User: My target is a bacterial ribonuclease P protein component: MNPRSLTRQKDFQKVYLEGRKLVTRTFVLHLLPAPDDAKAVVASKKVGGAVQRNRAKRLLRHMLQAVFFPGSEATVKKTAWFVDGAGTRSLEDGEAATGLWVVAVGRRPILERNIHDVIADARAALARLDEPDRVEPDRVEPDRTEPDAGRPQQPEGH

The starting design is an 83-residue minibinder: MTPEEREQRGKRYLLREMERTLKVVKRLEREARDPEIKDLFRRMRILLKKQMRELRSNEVTYRRGKAFFESFRHHARQLKALM

Here is the predicted structure of the unmutated complex.
């Protein structure tokens, strides 16, 4: 029905380290094929104070519900993601990839958007999922991607 | 029975099920009207054939092949529902 909240620290680390990253002006999405559906929204102090962060989180939650769970558009993208093989590398041996973990990280410009705009941003990002690499707008990234205790980084990961 | 014999028996069963599914996927690819869905079924067909080859050549274990196939059937079923 509704996806569970992603709450364990190790699961966040897995999504950040192993997931596909899609960057927009208003948020960053981390997507990881997984055995079940799970979601989380994040808004750091870079977004603003508590009121601003709560508003950002509300916008992100509505967007995730409209676009990823349980949209038909998400079904098509989950299938494409599975076919690309990107997520199967992160599953434990023997686990099926029938779901998706989505972590959405707000960026300060989201405060100037309404829910309609945020949903449109997400749909545009999904449309780019299978495109070749190109210059990303605003190469700004949330500060939760530097694991200092994890495995050595993969040097051949262009 | 040895573990290797058990492994190979499992793979033979799994490959038989994959062959049946391949026929279904080929039909769904042919029947799909939406170009995006049709392309996804085409790509799924190619992926399934690759996995079957890797199972036959022992590049993939039974356990990993079984997990792949569960995921594959799930996604095929979900995509079929959009037709």
């Amino acid at each position: 029905m509704n996806p569970r909240s992603l709450t364990r620290q190790k699961d966040f680390q897995k999504v950040y380290l192993e997931g596909r990253k899609l960057v927009t002006r208003t948020f960053v999405l981390h997507l990881l094929p997984a055995p079940d559906d799970a979601k989380a929204v994040v808004a750091s102090k870079k977004v603003g104070g508590a009121v601003q962060r709560n508003r950002a989180k509300r916008l992100l939650r509505h967007m995730l519900q409209a676009v990823f769970f349980p949209g038909s558009e998400a079904t098509v993208k989950k299938t494409a993601w599975f076919v690309d093989g990107a997520g199967t590398r992160s599953l434990e041996d023997g686990e099926a990839a029938t779901g998706l973990w989505v972590v959405a990280v707000g960026r300060r410009p989201i405060l100037e958007r309404n829910i309609h705009d945020v949903i449109a941003d997400a749909r545009a990002a999904l449309a780019r999922l299978d495109e070749p690499d190109r210059v990303e707008p605003d190469r700004v990234e949330p500060d939760r991607t530097e694991p200092d205790a994890g495995r050595p980084q993969q040097p051949e990961g262009h | 029975m040895t573990p290797e014999e058990r492994e190979q028996r499992g793979k033979r069963y799994l490959l038989r099920e994959m062959e049946r599914t391949l026929k279904v996927v080929k039909r769904l690819e042919r029947e799909a009207r939406d170009p995006e869905i049709k392309d996804l079924f085409r790509r799924m067909r190619i992926l399934l054939k690759k996995q079957m080859r890797e199972l036959r050549s022992n590049e993939v274990t039974y356990r990993r092949g079984k997990a792949f196939f569960e995921s594959f059937r799930h996604h095929a079923r979900q995509l079929k529902a959009l037709m």

How does it sit?

Model: Binder helices 2 and 3 lie against a helical stretch of the target, S72 to D84, and helix 3 also follows the loop leading into target T98. Binder L47, F68, S71, F72 and H75 gather around target F82. All structures and binding outcomes here are computed rather than measured.

User: The first trial changes binder L to I at position 82, which touches target S72 and T75. Does it gain or lose affinity?

Model: Neither; predicted affinity is about the same. Isoleucine keeps both contacts, suggesting that either branching pattern fits. The starting design remains the parent sequence, the best so far.

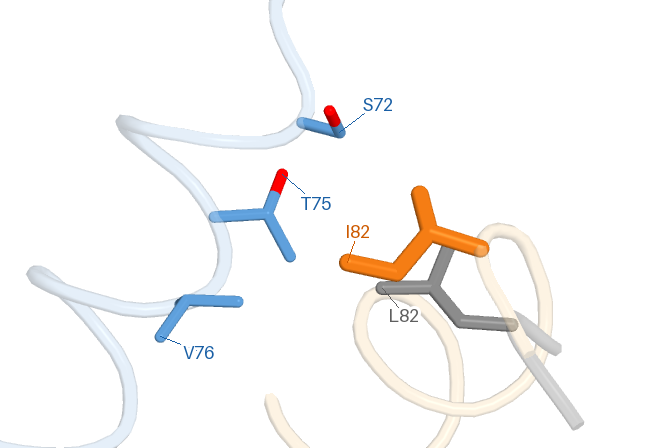
L to I at position 82, with the old side chain gray, the new one orange, and target S72, T75 and V76 blue. Throughout, dashed lines are the polar contacts of just the one model drawn; only those that persist from model to model count as bonds in the text.

User: Binder E36 touches target V76, and binder R64 forms a salt bridge with target D93. Is binding preserved, improved or reduced following E to R at position 36 and R to G at position 64?

Model: Preserved, by prediction, and the parent sequence stays. Neither replacement makes a lasting target contact, so both original interactions seem dispensable.

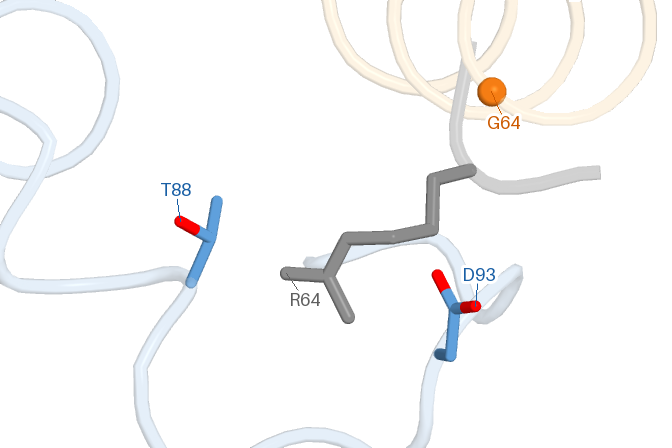
R to G at position 64, with target T88 and D93.

User: Binder L79 only grazes target T75 and T79. Should I worry about L to V at position 79?

Model: No, it is predicted to leave binding alone. Valine rests against target T79, which also gains contact with binder M44 and a hydrogen bond from binder H75. Target V83 trades binder R43 for L47. These shifts bring no evident benefit and are not kept.

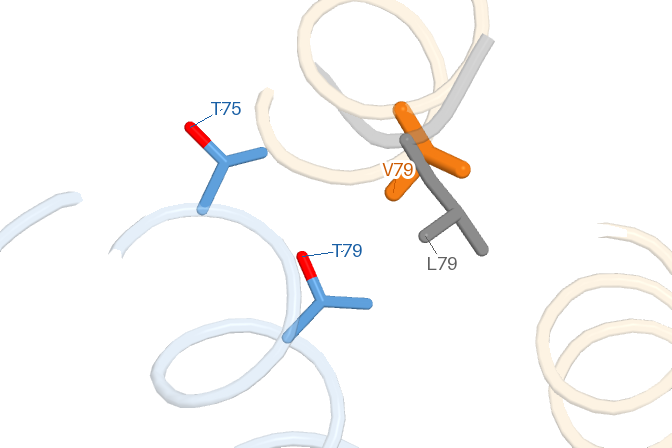
L to V at position 79, with target T75 and T79.

User: Binder S71 and F72 touch target F82, and the serine hydrogen-bonds to target A97's backbone. Is S to Q at position 71 with F to L at position 72 worth pursuing?

Model: No, it is predicted to bind worse, with no reliable placement on the target. Glutamine may be too long for serine's backbone bond, though neither mutation is tested alone.

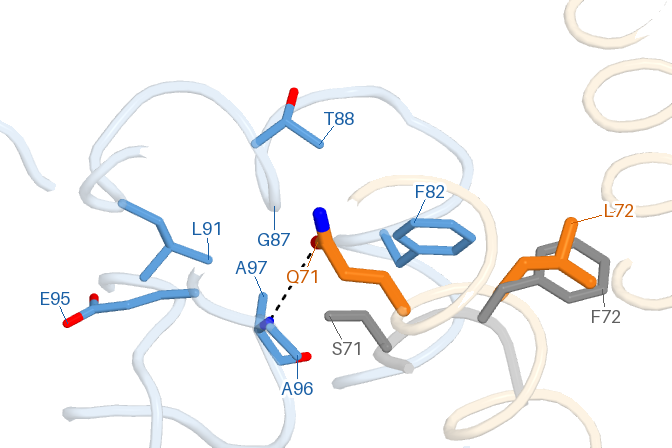
S to Q at position 71 and F to L at position 72, with target F82, A96 and A97.

User: Binder L47 and F68 also contact target F82. What is expected from L to I at position 47 with F to I at position 68?

Model: Probably diminished binding. The modelled arrangement becomes uncertain. Isoleucine branches close to the backbone and may fit poorly around that ring at either position.

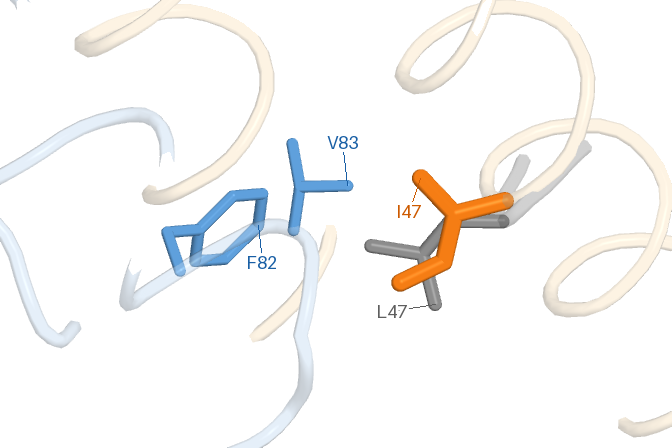
L to I at position 47, with target F82 and V83.

User: Binder R64 pairs with target D93, while binder Q78 brushes target T75. Does R to K at position 64 with Q to E at position 78 gain or lose affinity?

Model: It gains predicted affinity, and both mutations enter the parent sequence. Lysine touches target D93 without the salt bridge, and glutamate still only brushes target T75. These contacts don't explain the gain.

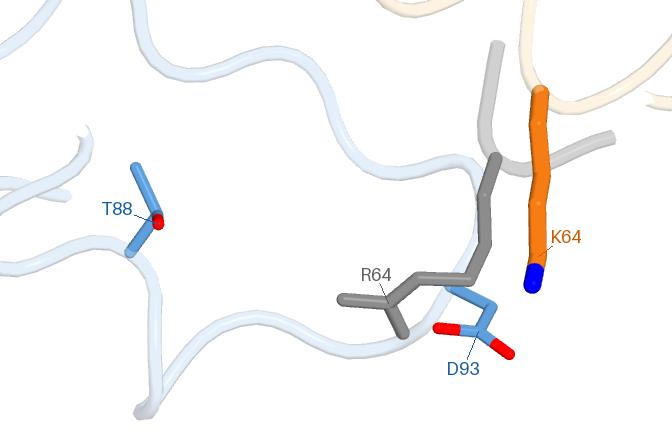
R to K at position 64, with target T88 and D93.

User: Is binding preserved, improved or reduced following F to V at position 72, which leans on target F82?

Model: Improved, in the prediction, so valine is carried forward. It still touches target F82. A smaller hydrophobic side chain may let the neighbouring binder residues settle more comfortably around that ring.

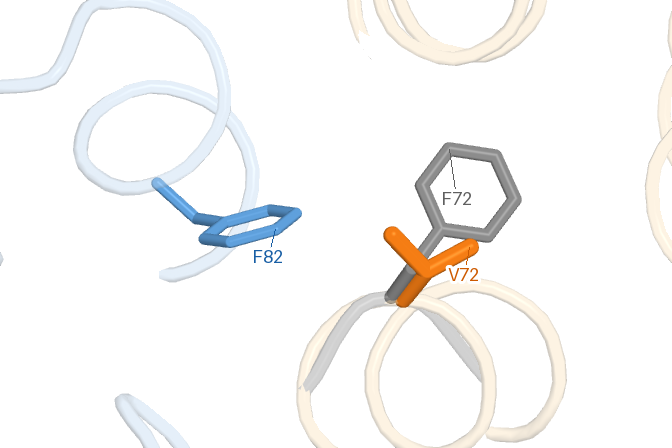
F to V at position 72, with target F82.

User: Binder H74 lies against target T98 and hydrogen-bonds to its backbone. Should I worry about H to K at position 74?

Model: Yes, binding is predicted to worsen greatly. Lysine keeps both interactions, but binder R63 loses a hydrogen bond to target D93's backbone. Perhaps the compact ring positions helix 3 better than a flexible, charged chain.

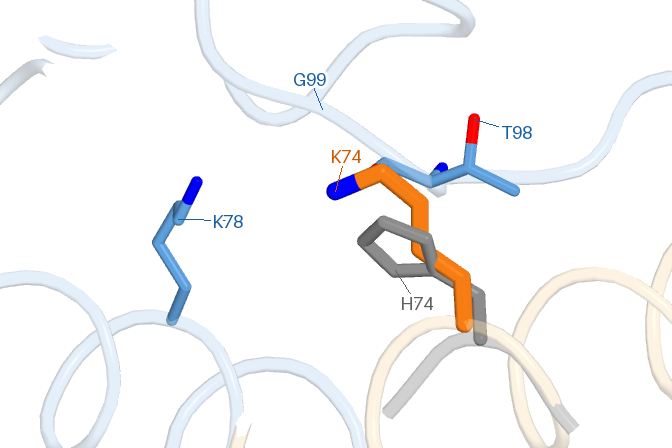
H to K at position 74, with target K78, T98 and G99.

User: Binder A67 touches target G94 and E95, and binder S71 meets target F82 and A97. Is A to K at position 67 with S to G at position 71 worth pursuing?

Model: No, predicted binding is far worse. Lysine retains only target G94, while glycine loses serine's hydrogen bond and skims target F82 and A96. Binder R63 also releases the loop. Added bulk, the missing hydroxyl or glycine's helix-loosening tendency could each contribute.

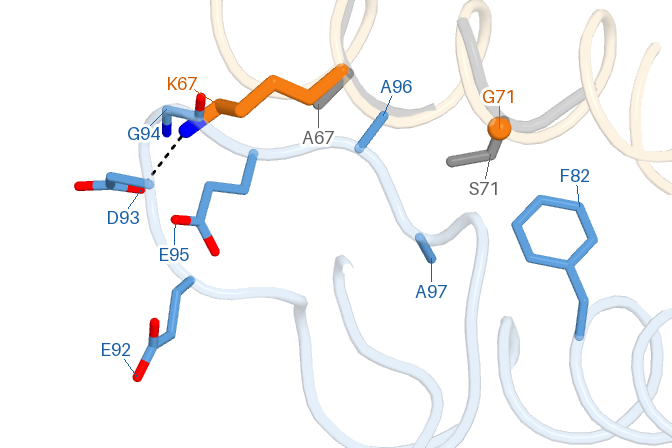
A to K at position 67 and S to G at position 71, with target F82, G94 and A97, the old binder overlaid on the new pose.

User: Binder R63 and H74 hydrogen-bond to the backbone of target D93 and T98, respectively. What is expected from R to Y at position 63 with H to Y at position 74?

Model: Probably much weaker binding. Binder Y63 hardly reaches target D93 and G94, while binder Y74 still touches target T98. Both backbone bonds disappear, a plausible cause.

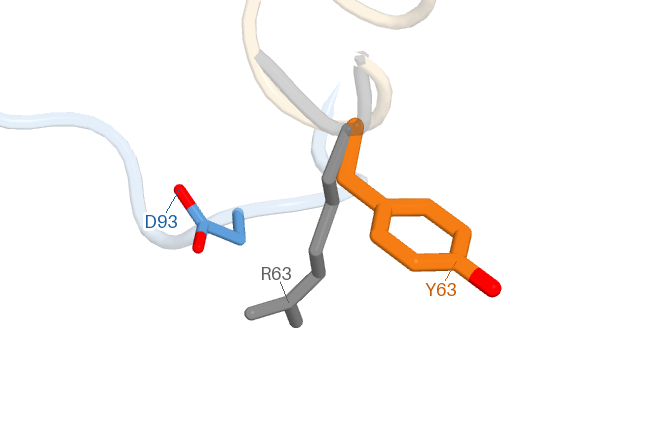
R to Y at position 63, with target D93, the old binder overlaid on the new pose.

User: Binder H75 sits among target K78, T79 and F82 and bonds to target A97's backbone. Does H to F at position 75 gain or lose affinity?

Model: It loses predicted affinity. Phenylalanine touches all those residues plus target T98, but cannot form the hydrogen bond. Binder L47 and R63 lose contacts too. Histidine's polar ring apparently offers more than extra packing does.

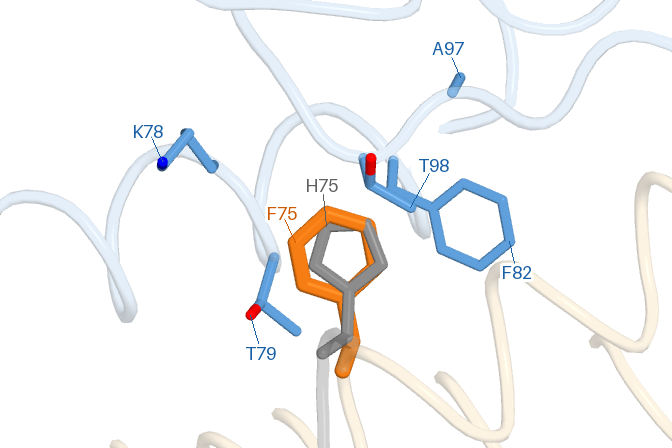
H to F at position 75, with target K78, T79, F82, A97 and T98.

User: Binder S71 and H75 both bond to target A97. Is binding preserved, improved or reduced following S to A at position 71 with H to D at position 75?

Model: Sharply reduced, by prediction, and no dependable pose emerges. Alanine lacks the hydroxyl and aspartate puts a short, charged group beside target F82, so both backbone bonds and packing may suffer.

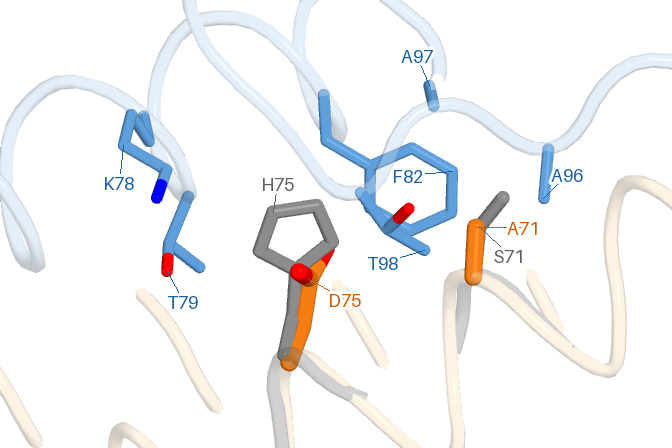
S to A at position 71 and H to D at position 75, overlaid on the earlier pose, with target F82 and A97.

User: Binder E78 and L79 lightly touch target T75, and the leucine also grazes target T79. Should I worry about E to L at position 78 with L to N at position 79?

Model: Yes, a large drop in binding is predicted. Neither replacement holds a target contact, binder L47 leaves target F82, and binder L82 leaves target S72. Since valine is tolerated at position 79, hydrophobic support there may matter, though losing the glutamate could also contribute.

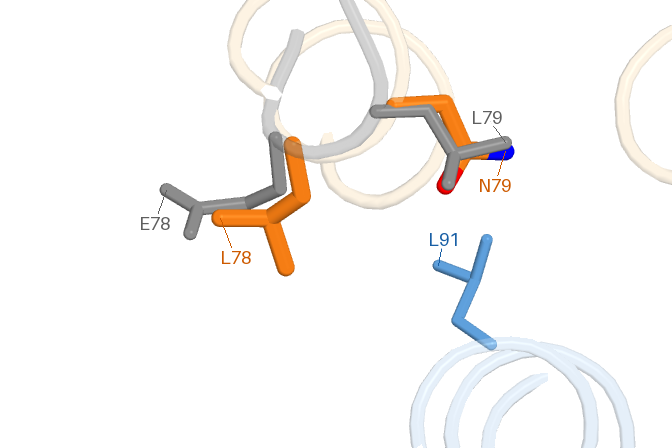
E to L at position 78 and L to N at position 79, with target L91, the old binder overlaid on the new pose.

User: Binder R43 touches target V83 and forms a salt bridge with target D84; binder V72 meets target F82. Is R to F at position 43 with V to I at position 72 worth pursuing?

Model: No, it is predicted to bind far worse, and its placement is uncertain. Phenylalanine cannot pair with the aspartate's charge, a likely cost, although isoleucine's effect is not isolated.

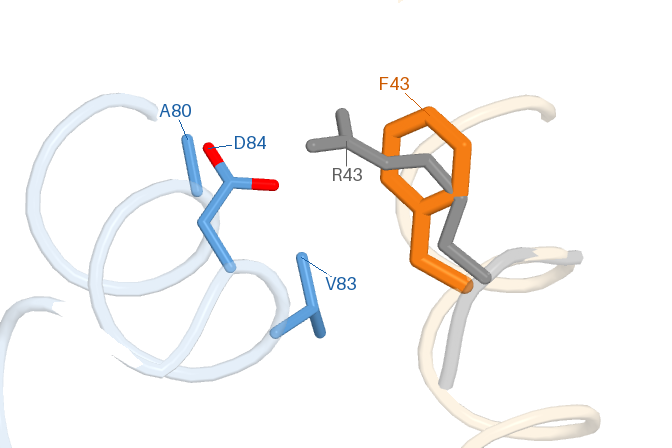
R to F at position 43, overlaid on the earlier pose, with target A80, V83 and D84.

User: Binder E36 touches target V76, and binder L47 touches target F82 and V83. What is expected from E to D at position 36 with L to Y at position 47?

Model: Probably improved binding, and both join the parent sequence. Aspartate has no stable target contact, while tyrosine keeps leucine's partners. Binder M44 now reaches target V83, and binder E70 reaches target A96. The broader ring may cover the hydrophobic patch better, but either mutation could be responsible.

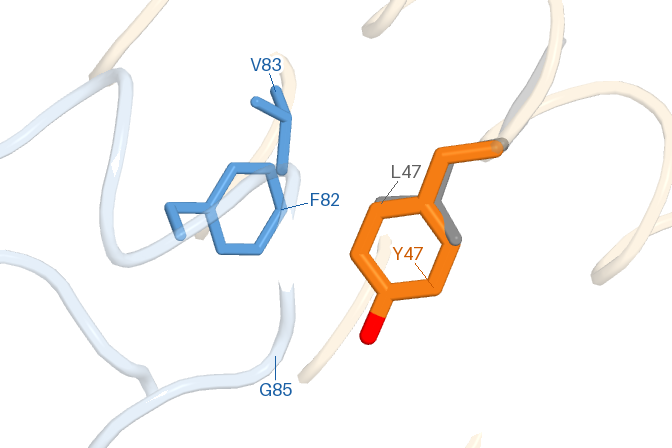
L to Y at position 47, with target F82, V83 and G85.

User: Binder L40 rests on target V76, T79 and A80, and binder M44 on target V83. Does L to I at position 40 with M to H at position 44 gain or lose affinity?

Model: It loses much of its predicted affinity. The binder sits differently, with isoleucine against target K21 and V28 and histidine against target L17. Altered branching and added polarity may spoil helix 2's original hydrophobic fit.

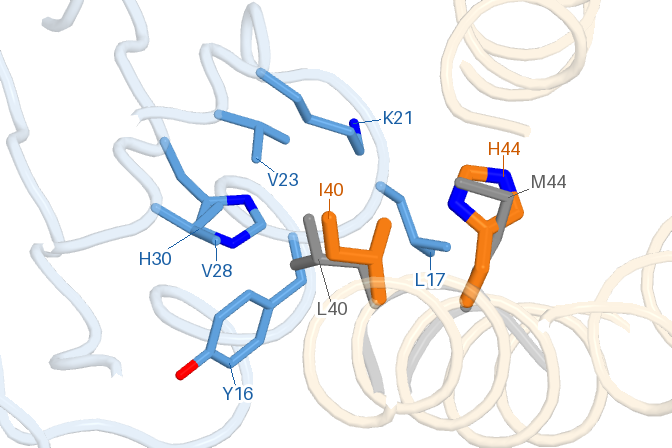
L to I at position 40 and M to H at position 44, with target L17, K21 and V28, the old binder overlaid on the new pose.

User: Which design is best overall?

Model: It is the current parent sequence: MTPEEREQRGKRYLLREMERTLKVVKRLEREARDPDIKDLFRRMRIYLKKQMRELRSNEVTYRKGKAFFESVRHHARELKALM

It carries E to D at position 36, L to Y at position 47, R to K at position 64, F to V at position 72 and Q to E at position 78. Predicted binding is far better than at the start, with a confidently modelled interface.

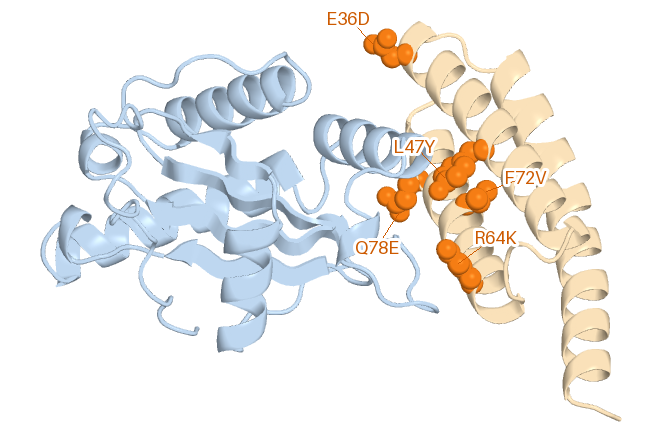
The final complex, with the target pale blue, the binder pale orange and the changed side chains as orange spheres.

User: What does this target want from a binder?

Model: The predictions favor well-fitted hydrophobic cover on the target helix: binder L40 against target V76, T79 and A80, and binder M44, Y47, F68 and a compact V72 around target F82 and V83. They also favor precise polar partners: binder R43 for target D84's charge, and binder R63, S71, H74 and H75 for the backbone of target D93, A97 and T98.

They disfavor lysine at binder position 74 and phenylalanine at 75. Paired mutations, which are less conclusive, also argue against replacing binder S71, putting aromatics at 43 or 63, or making 44 or 79 polar.